# Fitting a helical minibinder to an HxlR-type protein

A surface that mixes greasy and polar groups poses an awkward chemical problem. A binder has to cover the hydrophobic side chains without leaving their charged and hydrogen-bonding neighbours cut off from both water and partners. The target here, an HTH hxlR-type domain-containing protein from Flavobacteriaceae, presented such a surface, built mostly from helices.

Target sequence: MDEKKLEKNTSPENYTDGDSFFSCHVELANKSISGKWKILILYRLSLQPIKRYTELRKELGSISEKVLSNQLKDLENDGLVYRTVYPVVPPKVEYSLTENGKGIIPVIIALRNFGCFLKHRS

The starting minibinder, 63 residues long: SNLTKEEKEEKIAEIREDIKILTEETLYIIENLGLSEGSARMARDALKYEVKLMNQEIEKLQQ

Here is the predicted structure of the unmutated complex.
């Protein structure tokens, strides 16, 4: 019975009338995470706060360097991950979630749960 | 649905293992990622609902 008045007064009219490029917030969110790899990358980063590029590549298996680099670049440009380059030899590159990147993790957890449901449904 | 007793027990064991994994990963994320209070609540609620569905599957197998 605790803290039930946490609901922000979120207006359904957050959409802009007549001039909006996006008529649906789901569509906007989908643009940031669509495709095979982005959701997987974000989830792996939620399980280990800082990951090296080489760790991500190994965990994702068959992803090519070009594809992984492009996916990570897109995620960085969308403000979902940080990229940190250490000037050492050999160079070390690490990735972690931004605050916005952390904000999507509950949605990815729900997607994971649905996958588990599909695995075990009668 | 015409599973043997052994096959049912194996499926139940798989479901219980996945409940454990989902729970451990979700709690780890909540405790270590620094989610906002709202995000943590969403994650807990999603886990709770899924565990309920998985327990319903176990109940079906036990009938």
């Amino acid at each position: 019975m605790d803290e039930k008045k946490l609901e922000k007064n979120t207006s359904p009219e957050n959409y802009t009338d007549g001039d909006s490029f996006f008529s649906c917030h789901v569509e906007l969110a989908n643009k940031s995470i669509s495709g095979k790899w982005k959701i997987l990358i974000l989830y792996r980063l939620s399980l280990q706060p800082i990951k090296r590029y080489t760790e991500l590549r190994k965990e994702l298996g068959s992803i090519s360097e070009k594809v992984l680099s492009n996916q990570l670049k897109d995620l960085e440009n969308d403000g979902l991950v940080y990229r940190t380059v250490y000037p050492v030899v050999p160079p070390k590159v690490e990735y972690s979630l931004t605050e916005n990147g952390k904000g999507i993790i509950p949605v990815i957890i729900a997607l994971r749960n649905f996958g588990c449901f599909l695995k075990h449904r009668s | 649905s015409n599973l043997t007793k052994e096959e049912k027990e194996e499926k139940i064991a798989e479901i219980r293992e996945d409940i454990k994994i989902l729970t451990e990963e979700t709690l780890y994320i909540i405790e270590n990622l620094g989610l906002s209070e709202g995000s943590a609540r969403m994650a807990r609620d999603a886990l709770k609902y899924e565990v309920k569905l998985m327990n319903q599957e176990i109940e079906k197998l036990q009938q």

A script chose substitutions and applied them to the best design so far, called the template. All structures and outcomes were computed rather than measured, with each effect judged by comparing predicted interfaces.

## The faces of the two binder helices

The first candidate, Asp18Leu/Glu50Leu, was a poorer predicted binder than the start. Asp18, on binder helix 1, had formed a salt bridge with the target's Lys119 and a hydrogen bond with its His120. Glu50, on helix 2, had hydrogen-bonded to the backbone of target Phe117. Leucine's side chain can do none of this, but the candidate could not be placed reliably on the target, and the cost could not be assigned to either substitution.

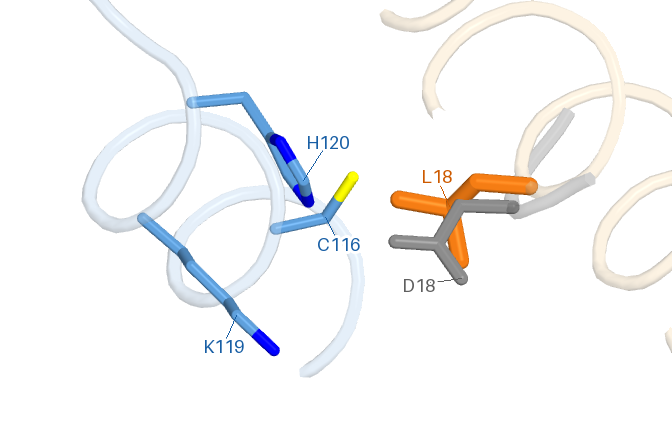
Asp18Leu, with the old side chain in gray, the new one in orange, and target Cys116, Lys119 and His120 in blue. Throughout, dashed lines are the polar contacts of just the one model drawn; some don't hold up in repeat predictions, and the text doesn't count them.

Glu50Phe alone was predicted to boost binding greatly. The glutamate's hydrogen bond disappeared, while the ring stayed against target Asn113 and also reached Cys116. Farther along helix 2, Met54 and Glu57 gained contact with target Phe117. A broad, uncharged ring probably suited this patch better than a carboxylate, which is costly to strip of water. This candidate became the template.

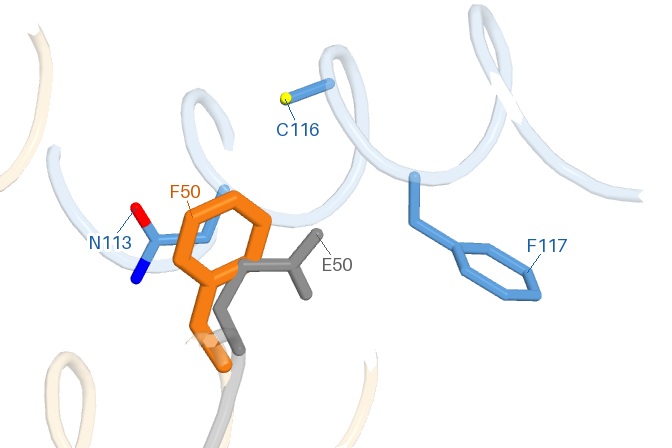
Glu50Phe beside target Asn113, Cys116 and Phe117.

With Ser39Asn/Ala46Ser, both on helix 2, the modelled interface improved. Asn39 rested on target Pro106 just as the serine had. Where alanine had only grazed target Asn113, the binder's new Ser46 hydrogen-bonded to it and packed against Ala110. Phe50 also traded target Cys116 for Phe114 and Phe117, joining an aromatic cluster. The new hydrogen bond is an attractive explanation, although neither substitution was tested alone. Both were carried forward.

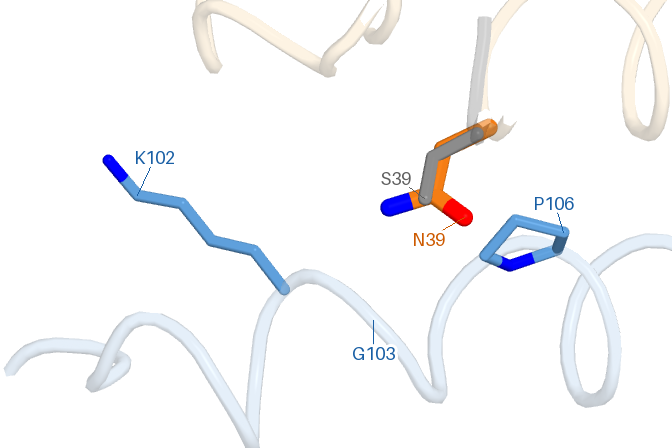
Ser39Asn near target Lys102, Gly103 and Pro106.

## The hydrophobic patch under helix 1

Ile29Tyr was predicted to diminish binding sharply. On helix 1, Ile29 had nestled among the target's Tyr43, Ser46, Leu47 and Ile109, and tyrosine kept only Ser46 and Ile109. Its binder neighbours suffered too: Tyr28 left target Leu47, and Leu33 left target Ser46 and Leu97. The long, rigid ring may have propped this stretch of helix away from a surface that fitted isoleucine.

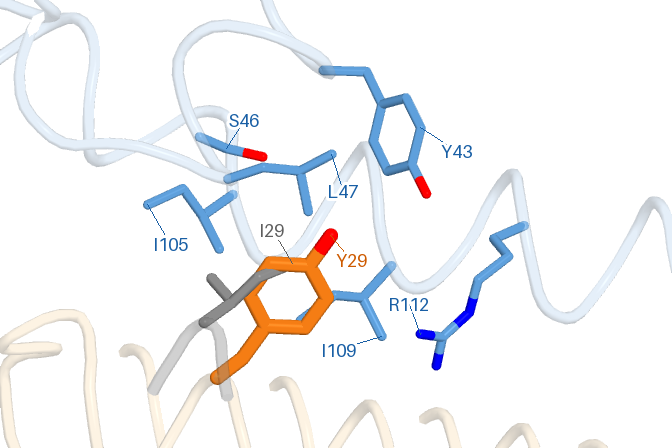
Ile29Tyr among target Tyr43, Ser46, Leu47 and Ile109.

Asp18Glu/Ile29Leu made a much poorer predicted binder. Both new side chains kept their predecessors' partners, so the direct contacts do not explain the drop. Elsewhere, binder Glu14 gained a salt bridge to target Lys119, while binder Leu22 and Leu35 lost their respective contacts with target Asn113 and Lys102. A longer acid and a relocated branch might have disturbed the fit while preserving the chemistry.

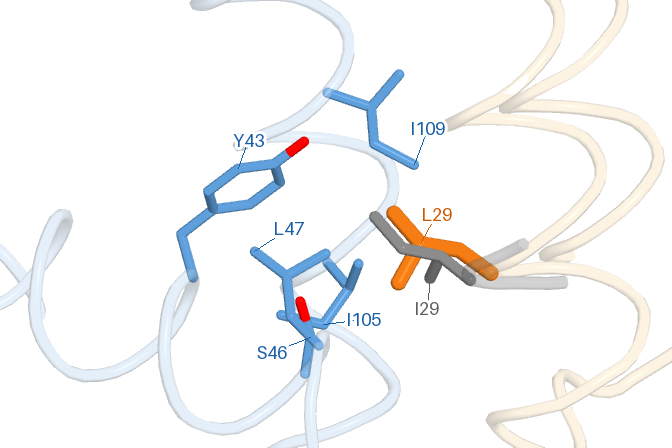
Ile29Leu with target Tyr43, Ser46, Leu47, Ile105 and Ile109.

## The aromatic patch under helix 2

The modelled interface deteriorated badly with Phe50Thr. Threonine still touched target Asn113 but reached neither Phe114 nor Phe117, and several binder contacts outside helix 2 fell away. Because this substitution came alone, it offered direct evidence for the value of Phe50, most likely through ring-against-ring packing that a short polar side chain cannot supply.

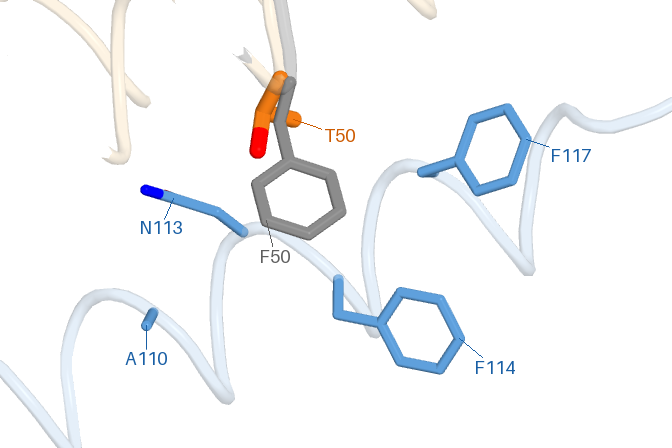
Phe50Thr facing target Ala110, Asn113, Phe114 and Phe117.

Asp18Phe/Phe50Met was predicted to diminish binding severely. No trustworthy arrangement of the complex emerged, leaving the new contacts unknown. The pair removed both the acid that had engaged target Lys119 and His120 and the ring that had met the target's phenylalanines. Either loss could have contributed, so this candidate said little about methionine on its own.

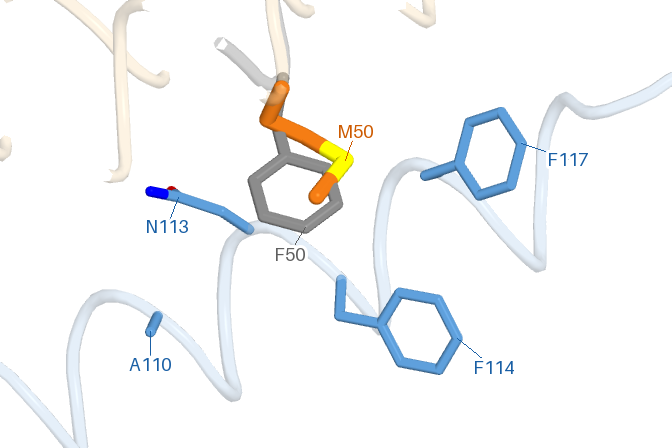
Phe50Met shown with target Ala110, Asn113, Phe114 and Phe117.

## The end of helix 1 and the middle of helix 2

Ile29Trp/Leu47Thr gave a far poorer predicted binder. Tryptophan touched the target's Tyr43, Leu47, Ile109 and Arg112 and hydrogen-bonded to its Ser46. On helix 2, Thr47 formed a hydrogen bond with target Asn113, which the binder's Leu47 had hardly reached. However, binder Leu33 lost target Leu97 and Lys102. As with tyrosine, a bulky ring at position 29 may have displaced its neighbours, though the threonine could share the blame.

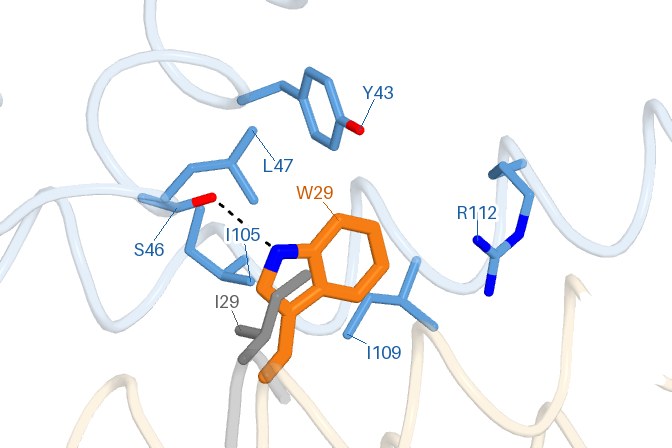
Ile29Trp amid target Tyr43, Ser46, Leu47, Ile109 and Arg112.

Under Leu33Ile/Leu47Tyr, the modelled interface deteriorated. At the end of helix 1, Leu33 had lain against target Ser46, Leu97, Lys102 and Ile105. Isoleucine kept only the Ser46 packing, alongside a backbone hydrogen bond to Lys102. Binder Tyr47 merely brushed target Asn113, like the leucine before it. The contacts therefore point tentatively to position 33, where branching closer to the backbone may have put the bulk in a less useful place.

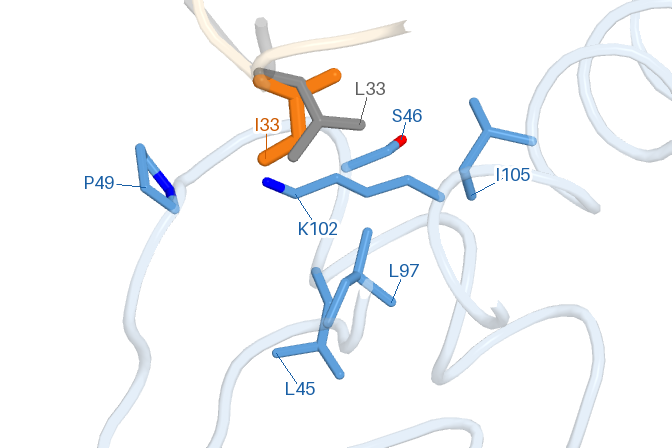
Leu33Ile near target Ser46, Leu97, Lys102 and Ile105.

Ser46Ile/Phe50Ile was predicted to diminish binding by a wide margin. Ile46 packed against target Pro106 and Ala110 but could not replace the serine's hydrogen bond to Asn113. Ile50 held on to target Asn113 and Phe117 while losing Phe114. Hydrophobic character alone apparently did not make up for a hydroxyl and a flat ring, although their separate costs were not resolved here.

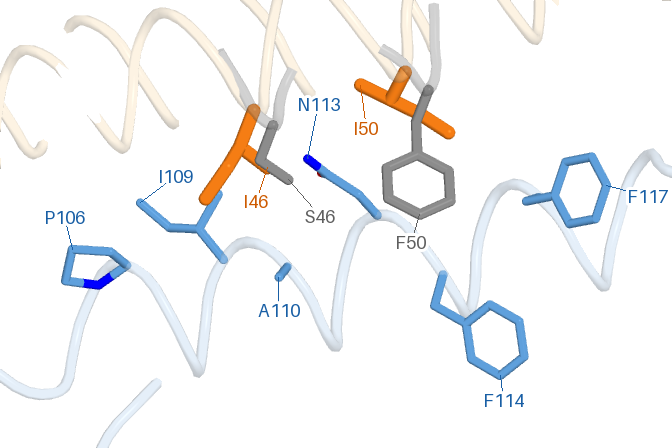
Ser46Ile/Phe50Ile opposite target Pro106, Ala110, Asn113, Phe114 and Phe117.

## The charged edge

Glu14Arg/Asp18Glu, both on helix 1, produced a poorer predicted binder. Position 14 only skimmed target His120 before and after. Glu18 retained the salt bridge to target Lys119 and the packing against Cys116 and His120, but lacked aspartate's hydrogen bond to the histidine. That loss may have mattered, as may the arrival of a positive charge near the target's lysine.

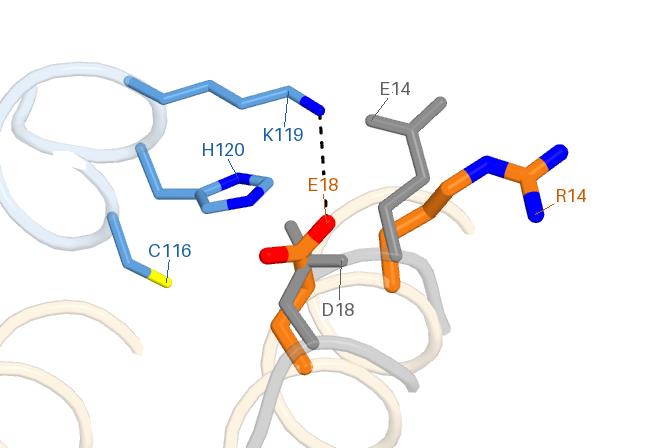
Glu14Arg/Asp18Glu beside target Cys116, Lys119 and His120.

Asp18Glu by itself was also predicted to diminish binding. This time glutamate reproduced all of aspartate's contacts, so any explanation is indirect. Along helix 1, Glu14 and Glu25 gained contacts while Leu22, Tyr28 and Ile29 lost some, suggesting that the extra methylene nudged the helix. The decline was smaller than with Asp18Glu/Ile29Leu, which implies that the leucine had added a penalty in that pair.

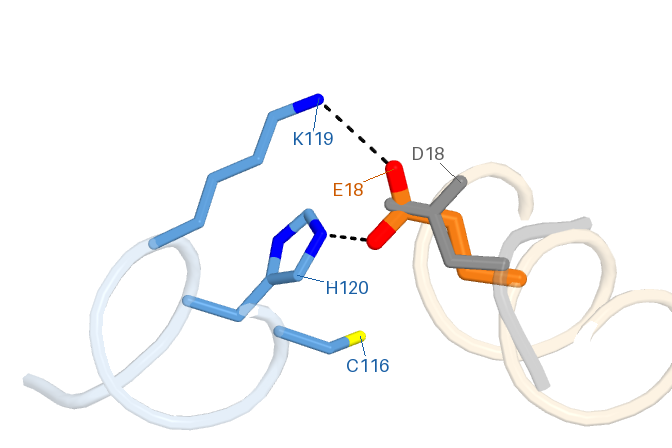
Asp18Glu with target Cys116, Lys119 and His120.

## Around the target's Arg112 and Asn113

The modelled interface deteriorated with Leu22Ala/Ser46His. On helix 1, Leu22 had covered target Arg112, Asn113 and Cys116, whereas alanine kept only the backbone hydrogen bond to Arg112. His46 still touched target Ala110 and hydrogen-bonded to Asn113, but binder Phe50 slipped from the target's phenylalanines back to Cys116. A gap at position 22 and crowding from position 46 are both plausible causes.

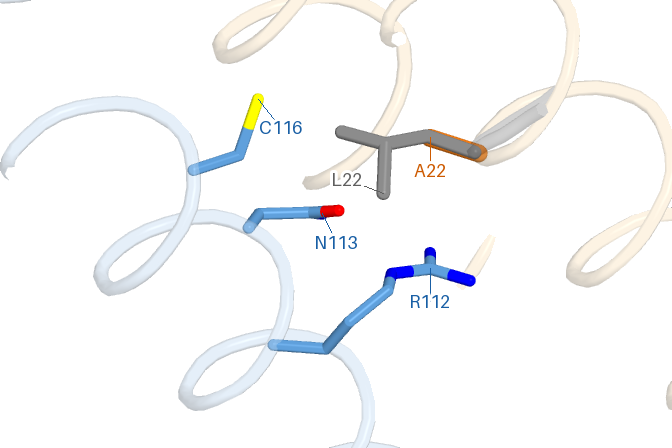
Leu22Ala across from target Arg112, Asn113 and Cys116.

Leu22Glu/Ser46Thr was a much poorer predicted binder. Its placement on the target was too uncertain to read contacts from. Glutamate could in principle pair with target Arg112, but it put a charge where leucine had provided nonpolar packing. Threonine kept a hydroxyl while adding a methyl group where serine had met target Ala110. Neither effect was isolated.

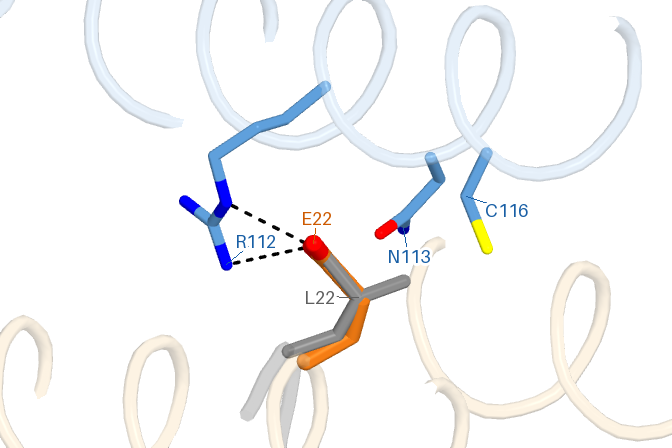
Leu22Glu shown with target Arg112, Asn113 and Cys116.

On its own, Ser46Leu was predicted to diminish binding. Leucine stayed against target Ala110 but gave up the hydrogen bond to Asn113, and binder Phe50, one helical turn away, lost target Phe117. Together with the earlier variants, this suggests that serine suited the position by offering a hydrogen bond while taking up little room beside the ring.

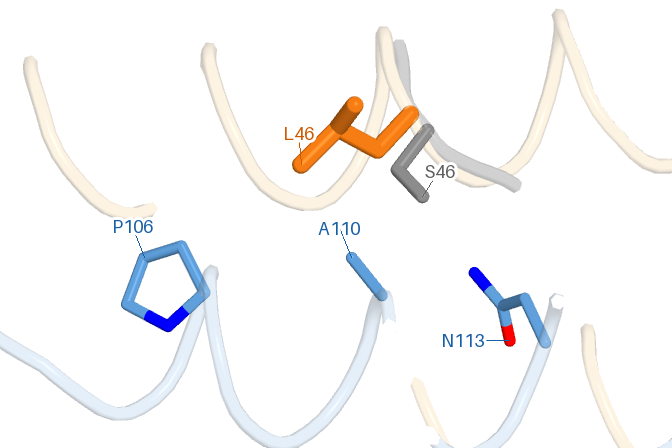
Ser46Leu near target Pro106, Ala110 and Asn113.

## The rim beside the target's Leu47

With Tyr28Ser/Glu31Lys, both on helix 1, the modelled interface improved. Tyr28 had leaned on target Leu47, whereas Ser28 made no lasting target contact, nor did position 31 in either form. Binder Asn32 gained target Pro49, while Ile29 lost target Tyr43 and both Leu33 and Leu35 lost target Lys102. These contacts do not readily explain the gain, and they caution against blaming the same losses for earlier declines. Both substitutions were kept.

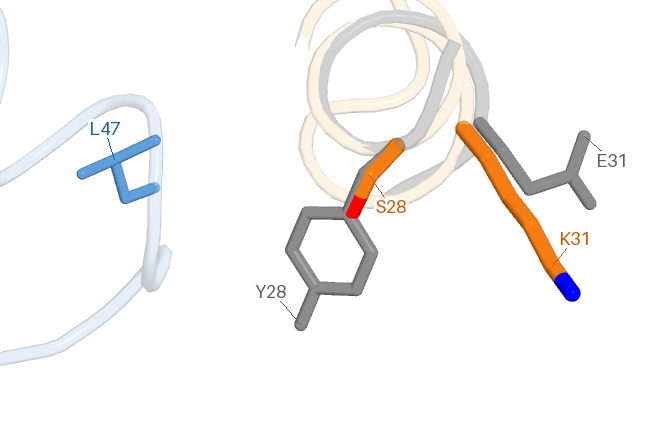
Tyr28Ser/Glu31Lys with target Leu47.

## The whole interface

That candidate was the best overall and a far better predicted binder than the start, carrying Tyr28Ser/Glu31Lys/Ser39Asn/Ala46Ser/Glu50Phe.

Final sequence: SNLTKEEKEEKIAEIREDIKILTEETLSIIKNLGLSEGNARMARDSLKYFVKLMNQEIEKLQQ

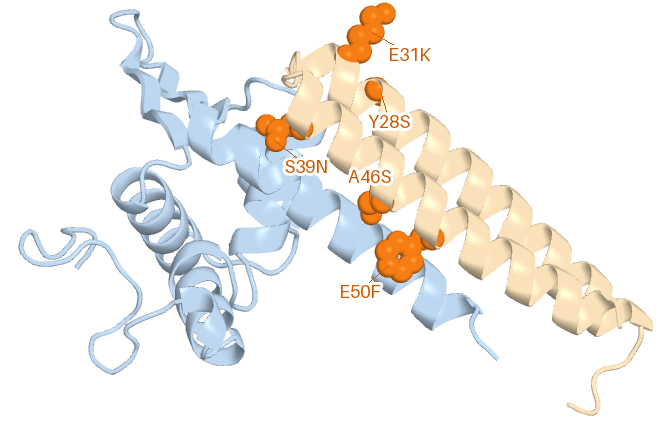
The final complex, with the target in pale blue, the binder in pale orange and the side chains that differ from the start as orange spheres.

The predictions favored a binder that matched each patch of this target in shape as well as chemistry. On helix 2, the clearest preference was for phenylalanine at position 50, against target Phe114 and Phe117. Beside it, a small serine at position 46 hydrogen-bonded to target Asn113. Asn39 arrived with that serine, so its own contribution remained unknown.

On helix 1, the favored residues were a short acid, Asp18, for target Lys119 and His120, and a strip of aliphatic side chains made of Leu22, Ile29 and Leu33. Binder Glu25 and Thr26 supplied polar partners for target Arg112 but were never varied. Rim positions 28 and 31 accepted serine and lysine together without needing steady contact with the target.

The predictions argued against lengthening Asp18, putting a large ring at position 29, replacing binder Ser46 with a bulky hydrophobe or removing the ring at position 50. Paired substitutions also cast doubt on making position 18 nonpolar, shrinking or charging Leu22, and exchanging leucine and isoleucine at positions 29 and 33.